# Mutating a minibinder against TonB

Our target was the energy transducer TonB from Dokdonella, or possibly one domain of it: MKRLAFPLLALTVTTAAFAQSTLPPRVVAADKLAQFWAMDVSSIQADAPNYGKNVHQPGCATVSFVVEKNGGTSTIKVQKVEPAGDLAKVAASAAANLRFEPTVSNSGRERVFSWLIFPFNLPADPAERTAVMQRCAVARLDWNDH

We started from this 78-residue minibinder: RFFYFYKARGGSHPKSRVALRLALYIGQFIVNYNIDDDEIFEKAIELFEEFLERIENADDDEIEELFEEFIERLEELR

Here is the predicted structure of the unmutated complex.
Amino acid sequence: MKRLAFPLLALTVTTAAFAQSTLPPRVVAADKLAQFWAMDVSSIQADAPNYGKNVHQPGCATVSFVVEKNGGTSTIKVQKVEPAGDLAKVAASAAANLRFEPTVSNSGRERVFSWLIFPFNLPADPAERTAVMQRCAVARLDWNDH
Amino acid sequence: RFFYFYKARGGSHPKSRVALRLALYIGQFIVNYNIDDDEIFEKAIELFEEFLERIENADDDEIEELFEEFIERLEELR
């Protein structure tokens, strides 16, 4: 029977510097997000509490996030919620579940900081509907405030 | 328009979860397409209420098919 000699493999693996994107994301307003990242609408889902505070009322939440290179979201923050209550948690969960695909103009998968308004229980009257969504409107958000 | 499935069944029930998905989807449809057209908005809401009723009457194994049908019909309104 032949004994296998243990070969000493001198592997000098120079740890390659992993090029990790640490640059701040591009700030893209909500109405321009689709130019960089297309939302996968089948990823729209959220967790909700069995009995949520103020979740059945007309309302909204504005959630900011970063679209990462892999198309997922990070840095989830609820910027506004109306009314106060558990709609914030529902909207944050929805934002965390979102998946995006890069557009042809963004084949490099550039990271983007953006935000979305999540409306809930919108009234049928156009003026009332607009009023609800305006309560969650935000000025252009700045990445440096994070 | 209410999350009435939560009151009847709780938020973790399959019908409650899919009803929330419909609500989130139609919300993004309205926001993303900047719908100022009251006719399209009213048709979208009618479709949403139709599908809430269909979910209530569906078997649990039919629910994903209903969600996919809702997406298709809502996108036809564009």

The site combined helical residues such as Val41, Ala94 and Arg129, a strand from Leu116 to Phe120, and loops including Ile44 to Asn50. The binder laid its second helix across it, with the first and third helices flanking. All structures and binding effects here were computed, and only experiments could confirm them.

## The central helix and its flanks

Trial 1 combined Arg1Met, Tyr4Gln and Leu24Ile, and was predicted to outperform the running best, our starting design. Binder position 4 had no lasting contact either way, and position 1 gave up a marginal one with the target's Ala124. Leu24 had rested on the target's Ile44, Gln45, Ala46, Ala94 and Phe120; isoleucine kept Ile44 and Ala94 and reached Phe118. Its earlier branching may have suited this hydrophobic patch, though no mutation was tested alone. All three were carried forward.

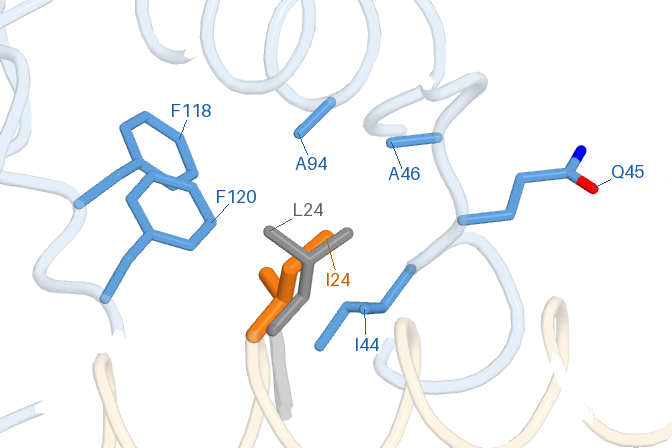
Leu24Ile beside the target's Ile44, Ala94, Phe118 and Phe120, with the old side chain gray, the new one orange and target residues blue. Throughout, dashed lines are the polar contacts of just the one model drawn; only those that persist from model to model count as bonds in the text.

With Phe3Leu, Leu20Gln and Phe41Val in trial 2, predicted binding came out far weaker than for the running best. The binder's Phe3 had lain against the target's Val55 and His56, its Leu20 against Ala46 and Val90, and its Phe41 against Arg129. The variant could not be placed reliably. Shrinking two rings and making a leucine polar could each have cost packing.

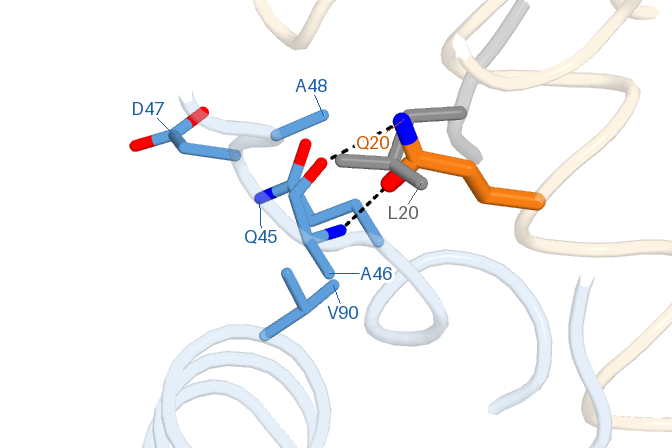
Leu20Gln with the target's Ala46, Asp47 and Val90.

In trial 3, the predicted effect of His13Arg, Pro14Glu and Phe51Ser was that binding got much weaker. None of these binder positions had held a contact, and no dependable complex emerged, so the contacts offered no explanation. Perhaps losing the proline or the large hydrophobic ring unsettled the binder's own fold.

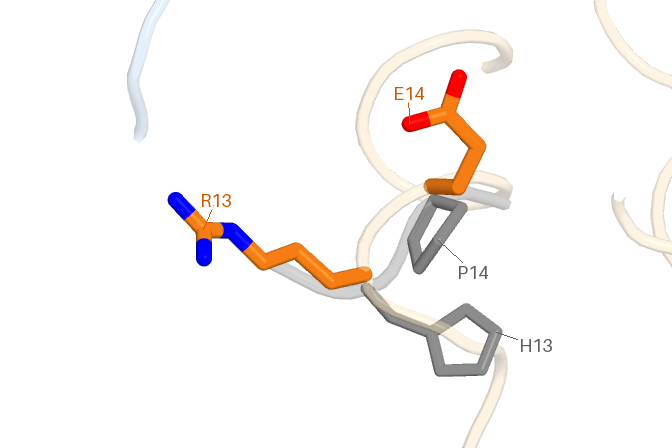
His13Arg and Pro14Glu laid onto the earlier pose, with no target residue near enough to draw.

Trial 4 put Ser16Arg and Tyr25Phe on the binder, and modelled binding fell sharply. Its Ser16 had been free of the target, while its Tyr25 had covered the target's Val41 and Ile44. Phenylalanine keeps that ring and drops only the hydroxyl, yet the variant's position was uncertain. Either mutation could have been responsible.

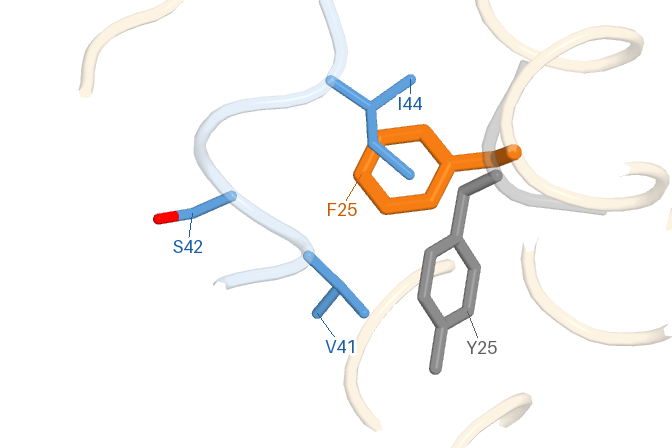
Tyr25Phe with the target's Val41, Ser42 and Ile44.

The Asp38Gly variant of trial 5 was expected to bind far more weakly than the running best. The binder's Asp38 only grazed the target's Arg129 at this stage, although they had formed a salt bridge in the starting design. With glycine, no trustworthy arrangement appeared. Removing a complementary charge, loosening the third helix, or both might have explained it.

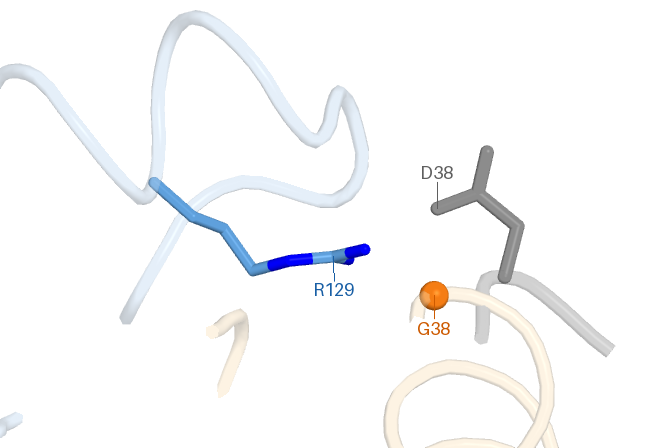
Asp38Gly with the target's Arg129.

Trial 6, Tyr25Arg alone, was predicted to underperform the running best by a wide margin. A flexible, charged chain replaced the ring over the target's Val41 and Ile44, and the model found no convincing fit. Those nonpolar neighbors presumably offered a charge little compensation for leaving water.

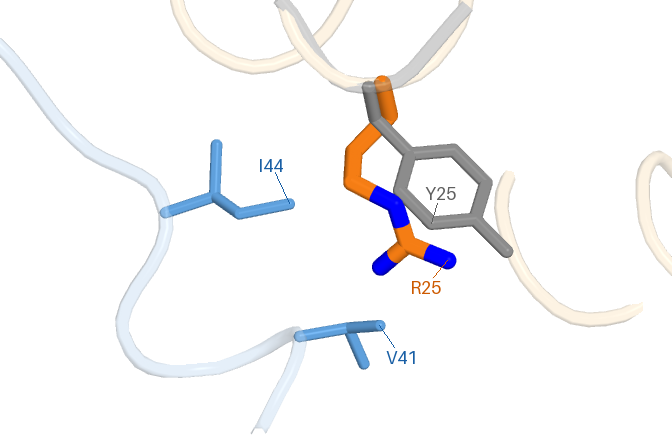
Tyr25Arg laid onto the earlier pose, beside the target's Val41 and Ile44.

## The strand edge and the surrounding loops

With Phe5Ile and Gln28Leu in trial 7, computed binding came out weaker. The binder's Gln28 had hydrogen-bonded to the backbone of the target's Ile117 and leaned on Phe118. Leucine kept Phe118 and added Met39, but its side chain cannot make that bond. The binder's new Ile5 merely brushed the target's Ala48 and His56. Elsewhere, its Met1 reached the target's Ala124, while its Phe3 left Val55 and its Arg17 lost a salt bridge to Asp47. The lost polar pairings may have outweighed the added packing.

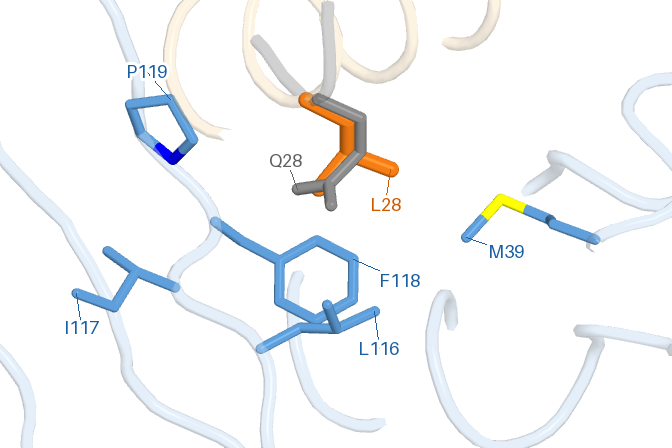
Gln28Leu with the target's Met39, Ile117 and Phe118.

The expected effect of Gly10Arg, in trial 8, was that binding got much weaker. The binder's Gly10 had sat just within reach of the target's Asn50, and the variant gave no reliable complex. Glycine permits backbone angles that other residues resist, so arginine may have distorted the loop through which the binder's Gly11 bonded to Asn50.

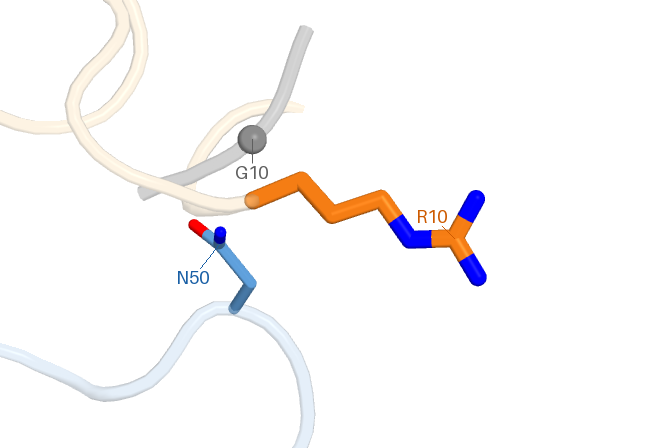
Gly10Arg laid onto the earlier pose, near the target's Asn50.

Trial 9 placed Gln28Phe on the binder, and predicted binding dropped steeply. The ring met the target's Met39, but the hydrogen bond to Ile117 and the contact with Phe118 were gone. New contacts from the binder's Phe2 to the target's Asn121, and from its Tyr6 to His56, did not make up for that. The strand edge seemed to prefer a polar partner.

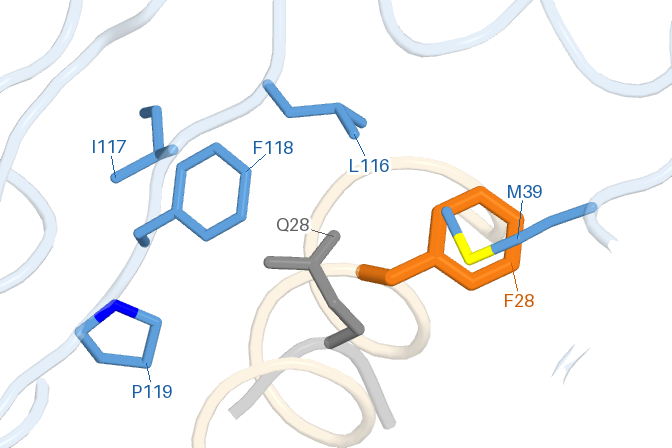
Gln28Phe with the target's Met39, Ile117 and Phe118.

Trial 10 paired Phe5Ile with Tyr25Phe, a variant expected to bind far more weakly. The binder's Phe5 had made no persistent contact, its Tyr25 had rested on the target's Val41 and Ile44, and the new placement was unreliable. This second setback involving Tyr25Phe suggested that the hydroxyl mattered, though it had shown no hydrogen bond to the target and was never removed on its own.

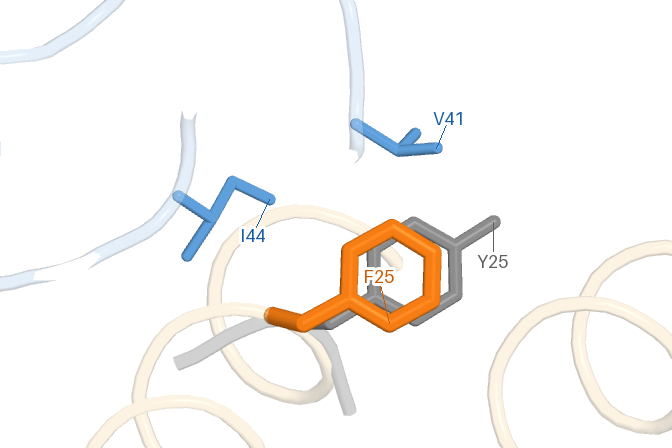
Tyr25Phe with the target's Val41 and Ile44.

Trial 11 brought together Arg17Asn, Gln28Arg and Phe41Leu, and was predicted to fall far short of the running best. The original residues had supplied a salt bridge to the target's Asp47, the hydrogen bond to its Ile117 and packing against its Arg129. No credible complex formed in the model. Asparagine lacks the charge, arginine may have been too long for the strand edge, and leucine lacks the flat ring, but their effects could not be separated.

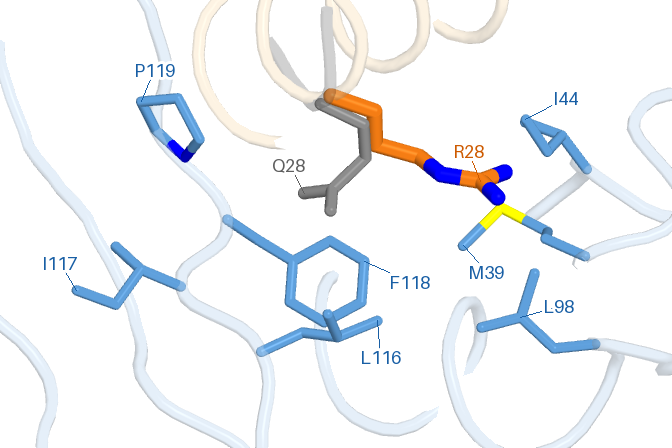
Gln28Arg laid onto the earlier pose, near the target's Met39, Ile117 and Phe118.

With Val31Met in trial 12, modelled binding came out much weaker. The binder's Val31 had sat on the target's Pro119. Methionine reached Ile117 and Met133 instead, and the binder's Phe2 picked up the target's Asn121. The longer chain was still hydrophobic, but it may have pushed the helix out of a seat that suited compact valine.

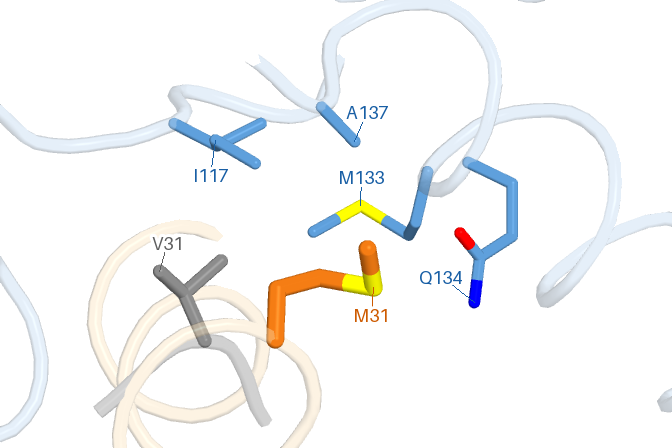
Val31Met with the old binder laid onto the new pose, near the target's Ile117 and Met133.

In trial 13, the predicted effect of Gly11Met, Ile24Ser and Phe41Trp was a large loss of binding. The binder's Gly11 had made the backbone bond to the target's Asn50, its Ile24 had covered Ile44, Ala94 and Phe118, and its Phe41 had met Arg129. The variant's placement was doubtful. Small, polar serine probably left the hydrophobic patch unfilled, while either larger residue could have caused crowding.

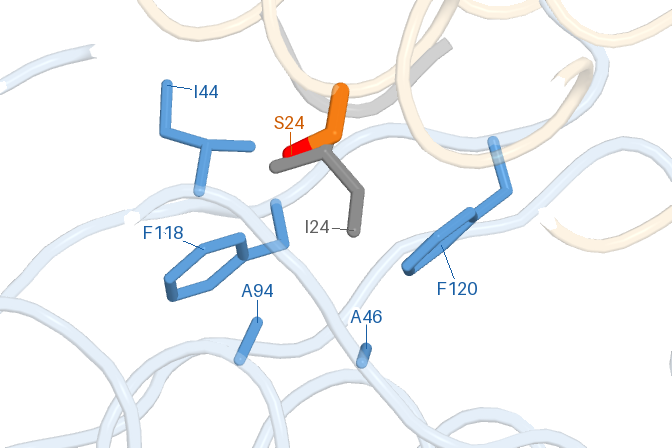
Ile24Ser laid onto the earlier pose, among the target's Ile44, Ala94 and Phe118.

## The rim and the central helix

Trial 14 introduced Phe2Tyr and Ile71Val on the binder, and predicted binding went up. Its Phe2 had skimmed the target's Asn121; tyrosine also lightly touched Val55 and Phe120. At binder position 71, the smaller valine kept isoleucine's contact with the target's Val41. These modest shifts did not clearly explain the gain or tell us which mutation supplied it. Both joined the running best.

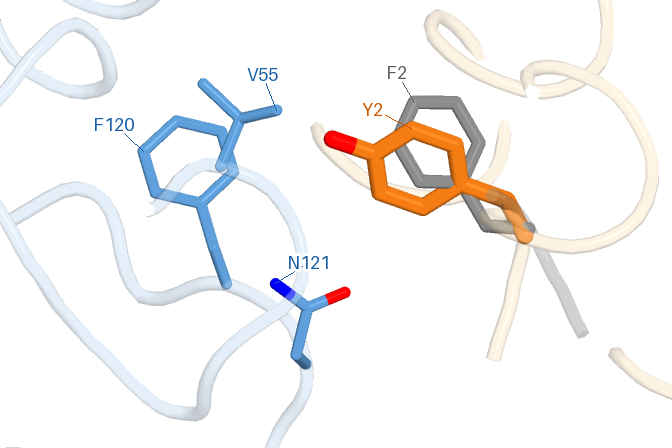
Phe2Tyr with the target's Val55, Phe120 and Asn121.

The variant in trial 15, Ser16Arg with Gln28Leu, was expected to bind far more weakly than this new running best. The binder's Arg16 grazed the target's Asn50, where serine had made no contact. Its Leu28 met the target's Met39, Leu116 and Phe118 but again forfeited the Ile117 bond. The binder's first helix gained contacts with the target's Asn121, Leu122 and Pro123, including backbone hydrogen bonds. Meanwhile its Phe3, Tyr6 and Gly11 let go of the target's His56, Ala48 and Asn50, respectively, suggesting an unfavorable shift.

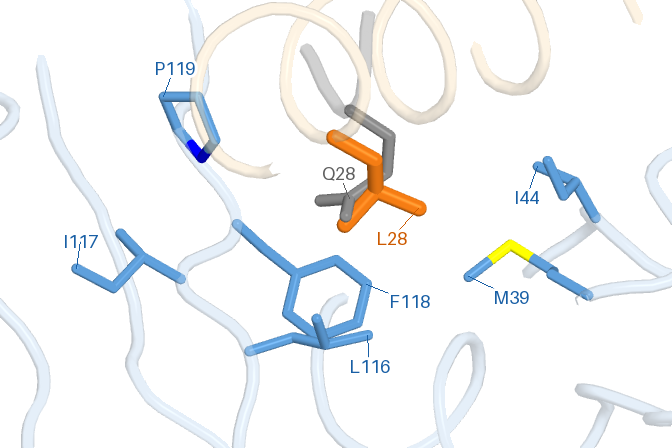
Gln28Leu with the target's Met39, Leu116, Ile117 and Phe118.

Trial 16 isolated Ser16Arg, which was predicted to underperform the running best. Arginine again only brushed the target's Asn50, while the binder's Gly11 lost its bond to that residue and its Phe3 lost the target's His56. The added bulk may have displaced the loop. The drop was smaller than in trial 15, implying that Gln28Leu had added a cost of its own there.

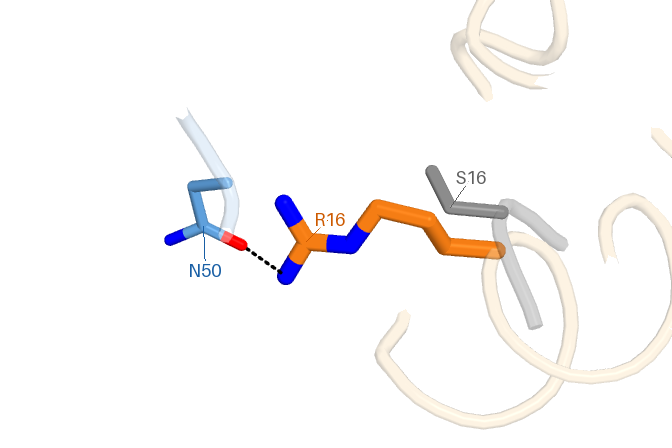
Ser16Arg with the target's Asn50.

With Asn34Gly in trial 17, computed binding came out stronger. The binder's Asn34, at the end of the second helix, had made no stable contact. Now the backbones of its Gly34 and Ile35 hydrogen-bonded to the target's Arg129. Its Tyr2 and Ile24 also settled against the target's Phe120, although its Gln28 left Phe118 and its Ile30 left Leu122. Glycine plausibly let the helix end turn its carbonyls toward the arginine. The mutation was kept.

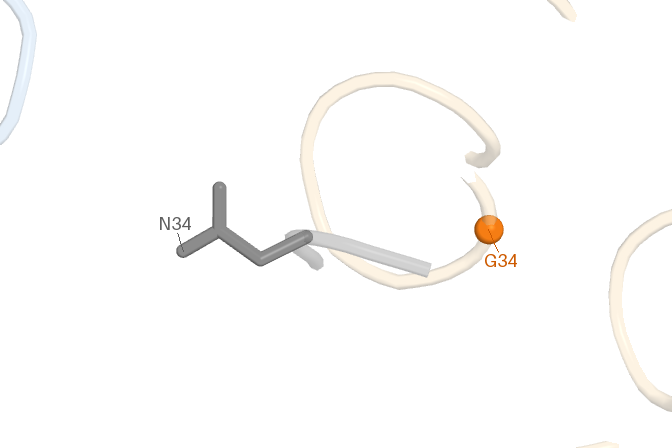
Asn34Gly with the old binder laid onto the new pose and no target residue near enough to draw.

In trial 18, the expected effect of Glu76Ala was that binding got neither stronger nor weaker. Neither side chain engaged the target from this spot on the fourth helix. The binder's Gln28 regained the target's Phe118 and its Tyr2 lost Phe120, apparently an even trade. The running best kept its glutamate.

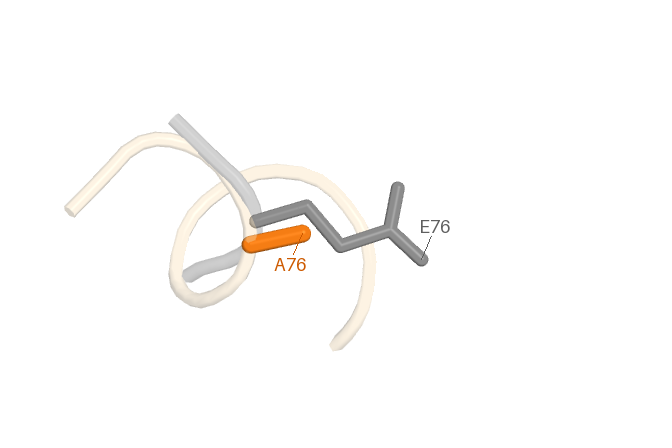
Glu76Ala, with no target residue near enough to draw.

Trial 19 put Gly27Glu on the binder, and predicted binding went down. Glycine had only just reached the target's Pro119. Glutamate pressed against Pro119, Phe120 and Leu122, and hydrogen-bonded to the backbones of Asn121 and Leu122. The binder's Ile30 regained the target's Leu122, but its Tyr2, Phe3 and Ile24 lost Phe120, His56 and Ala94, respectively. Burying a charge and disturbing the surrounding packing may have cost more than the new bonds returned.

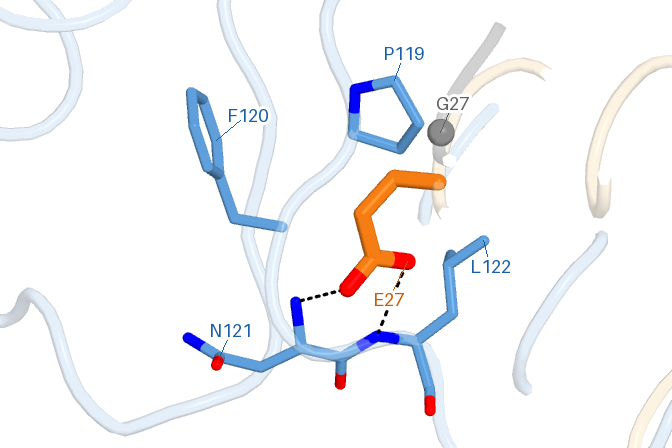
Gly27Glu with the target's Pro119, Phe120, Asn121 and Leu122.

## The whole interface

The overall best design came from trial 17: MYFQFYKARGGSHPKSRVALRLAIYIGQFIVNYGIDDDEIFEKAIELFEEFLERIENADDDEIEELFEEFVERLEELR

It carried Arg1Met, Phe2Tyr, Tyr4Gln, Leu24Ile, Asn34Gly and Ile71Val. It was predicted to bind far better than the starting design, and its interface was modelled with confidence.

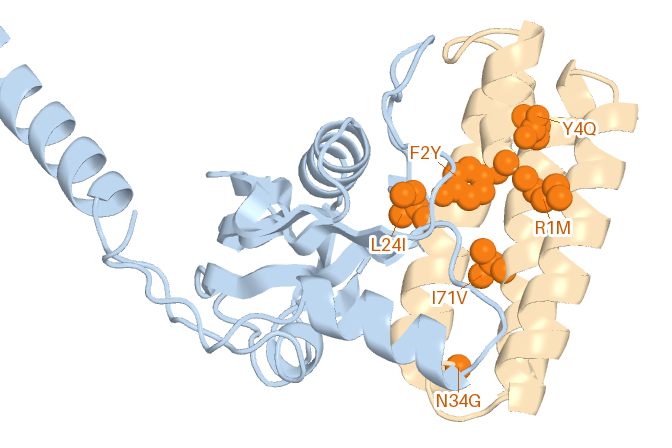
The whole final complex, with the target pale blue, the binder pale orange and side chains that differ from the start as orange spheres.

So what did this target want? The predictions favored a hydrophobic center, with the binder's Leu20 on the target's Ala46 and Val90, its Ile24 among Ile44, Ala94, Phe118 and Phe120, its Tyr25 over Val41 and Ile44, and its compact Val31 on Pro119. Binder aromatics at positions 2, 3, 6 and 41 covered the flanks, although these positions were judged only in combination or left untested.

Around that center, the predictions favored specific polar partners: the binder's Gln28 for the target's Ile117 backbone, its Arg17 for Asp47, and its Asp38 and the backbone at 34 and 35 for Arg129. Its Arg21, never mutated, bonded to the backbones of the target's Ser42 and Ile44. Glycine was preferred at binder positions 10, 27 and 34, and the binder's Gly11 held the target's Asn50.

They argued against arginine at binder positions 10, 16 and 25, hydrophobic replacements at 28, a longer chain at 31, glycine at 38 and glutamate at 27. Extra contacts at one position repeatedly accompanied weaker predicted binding when established contacts were given up.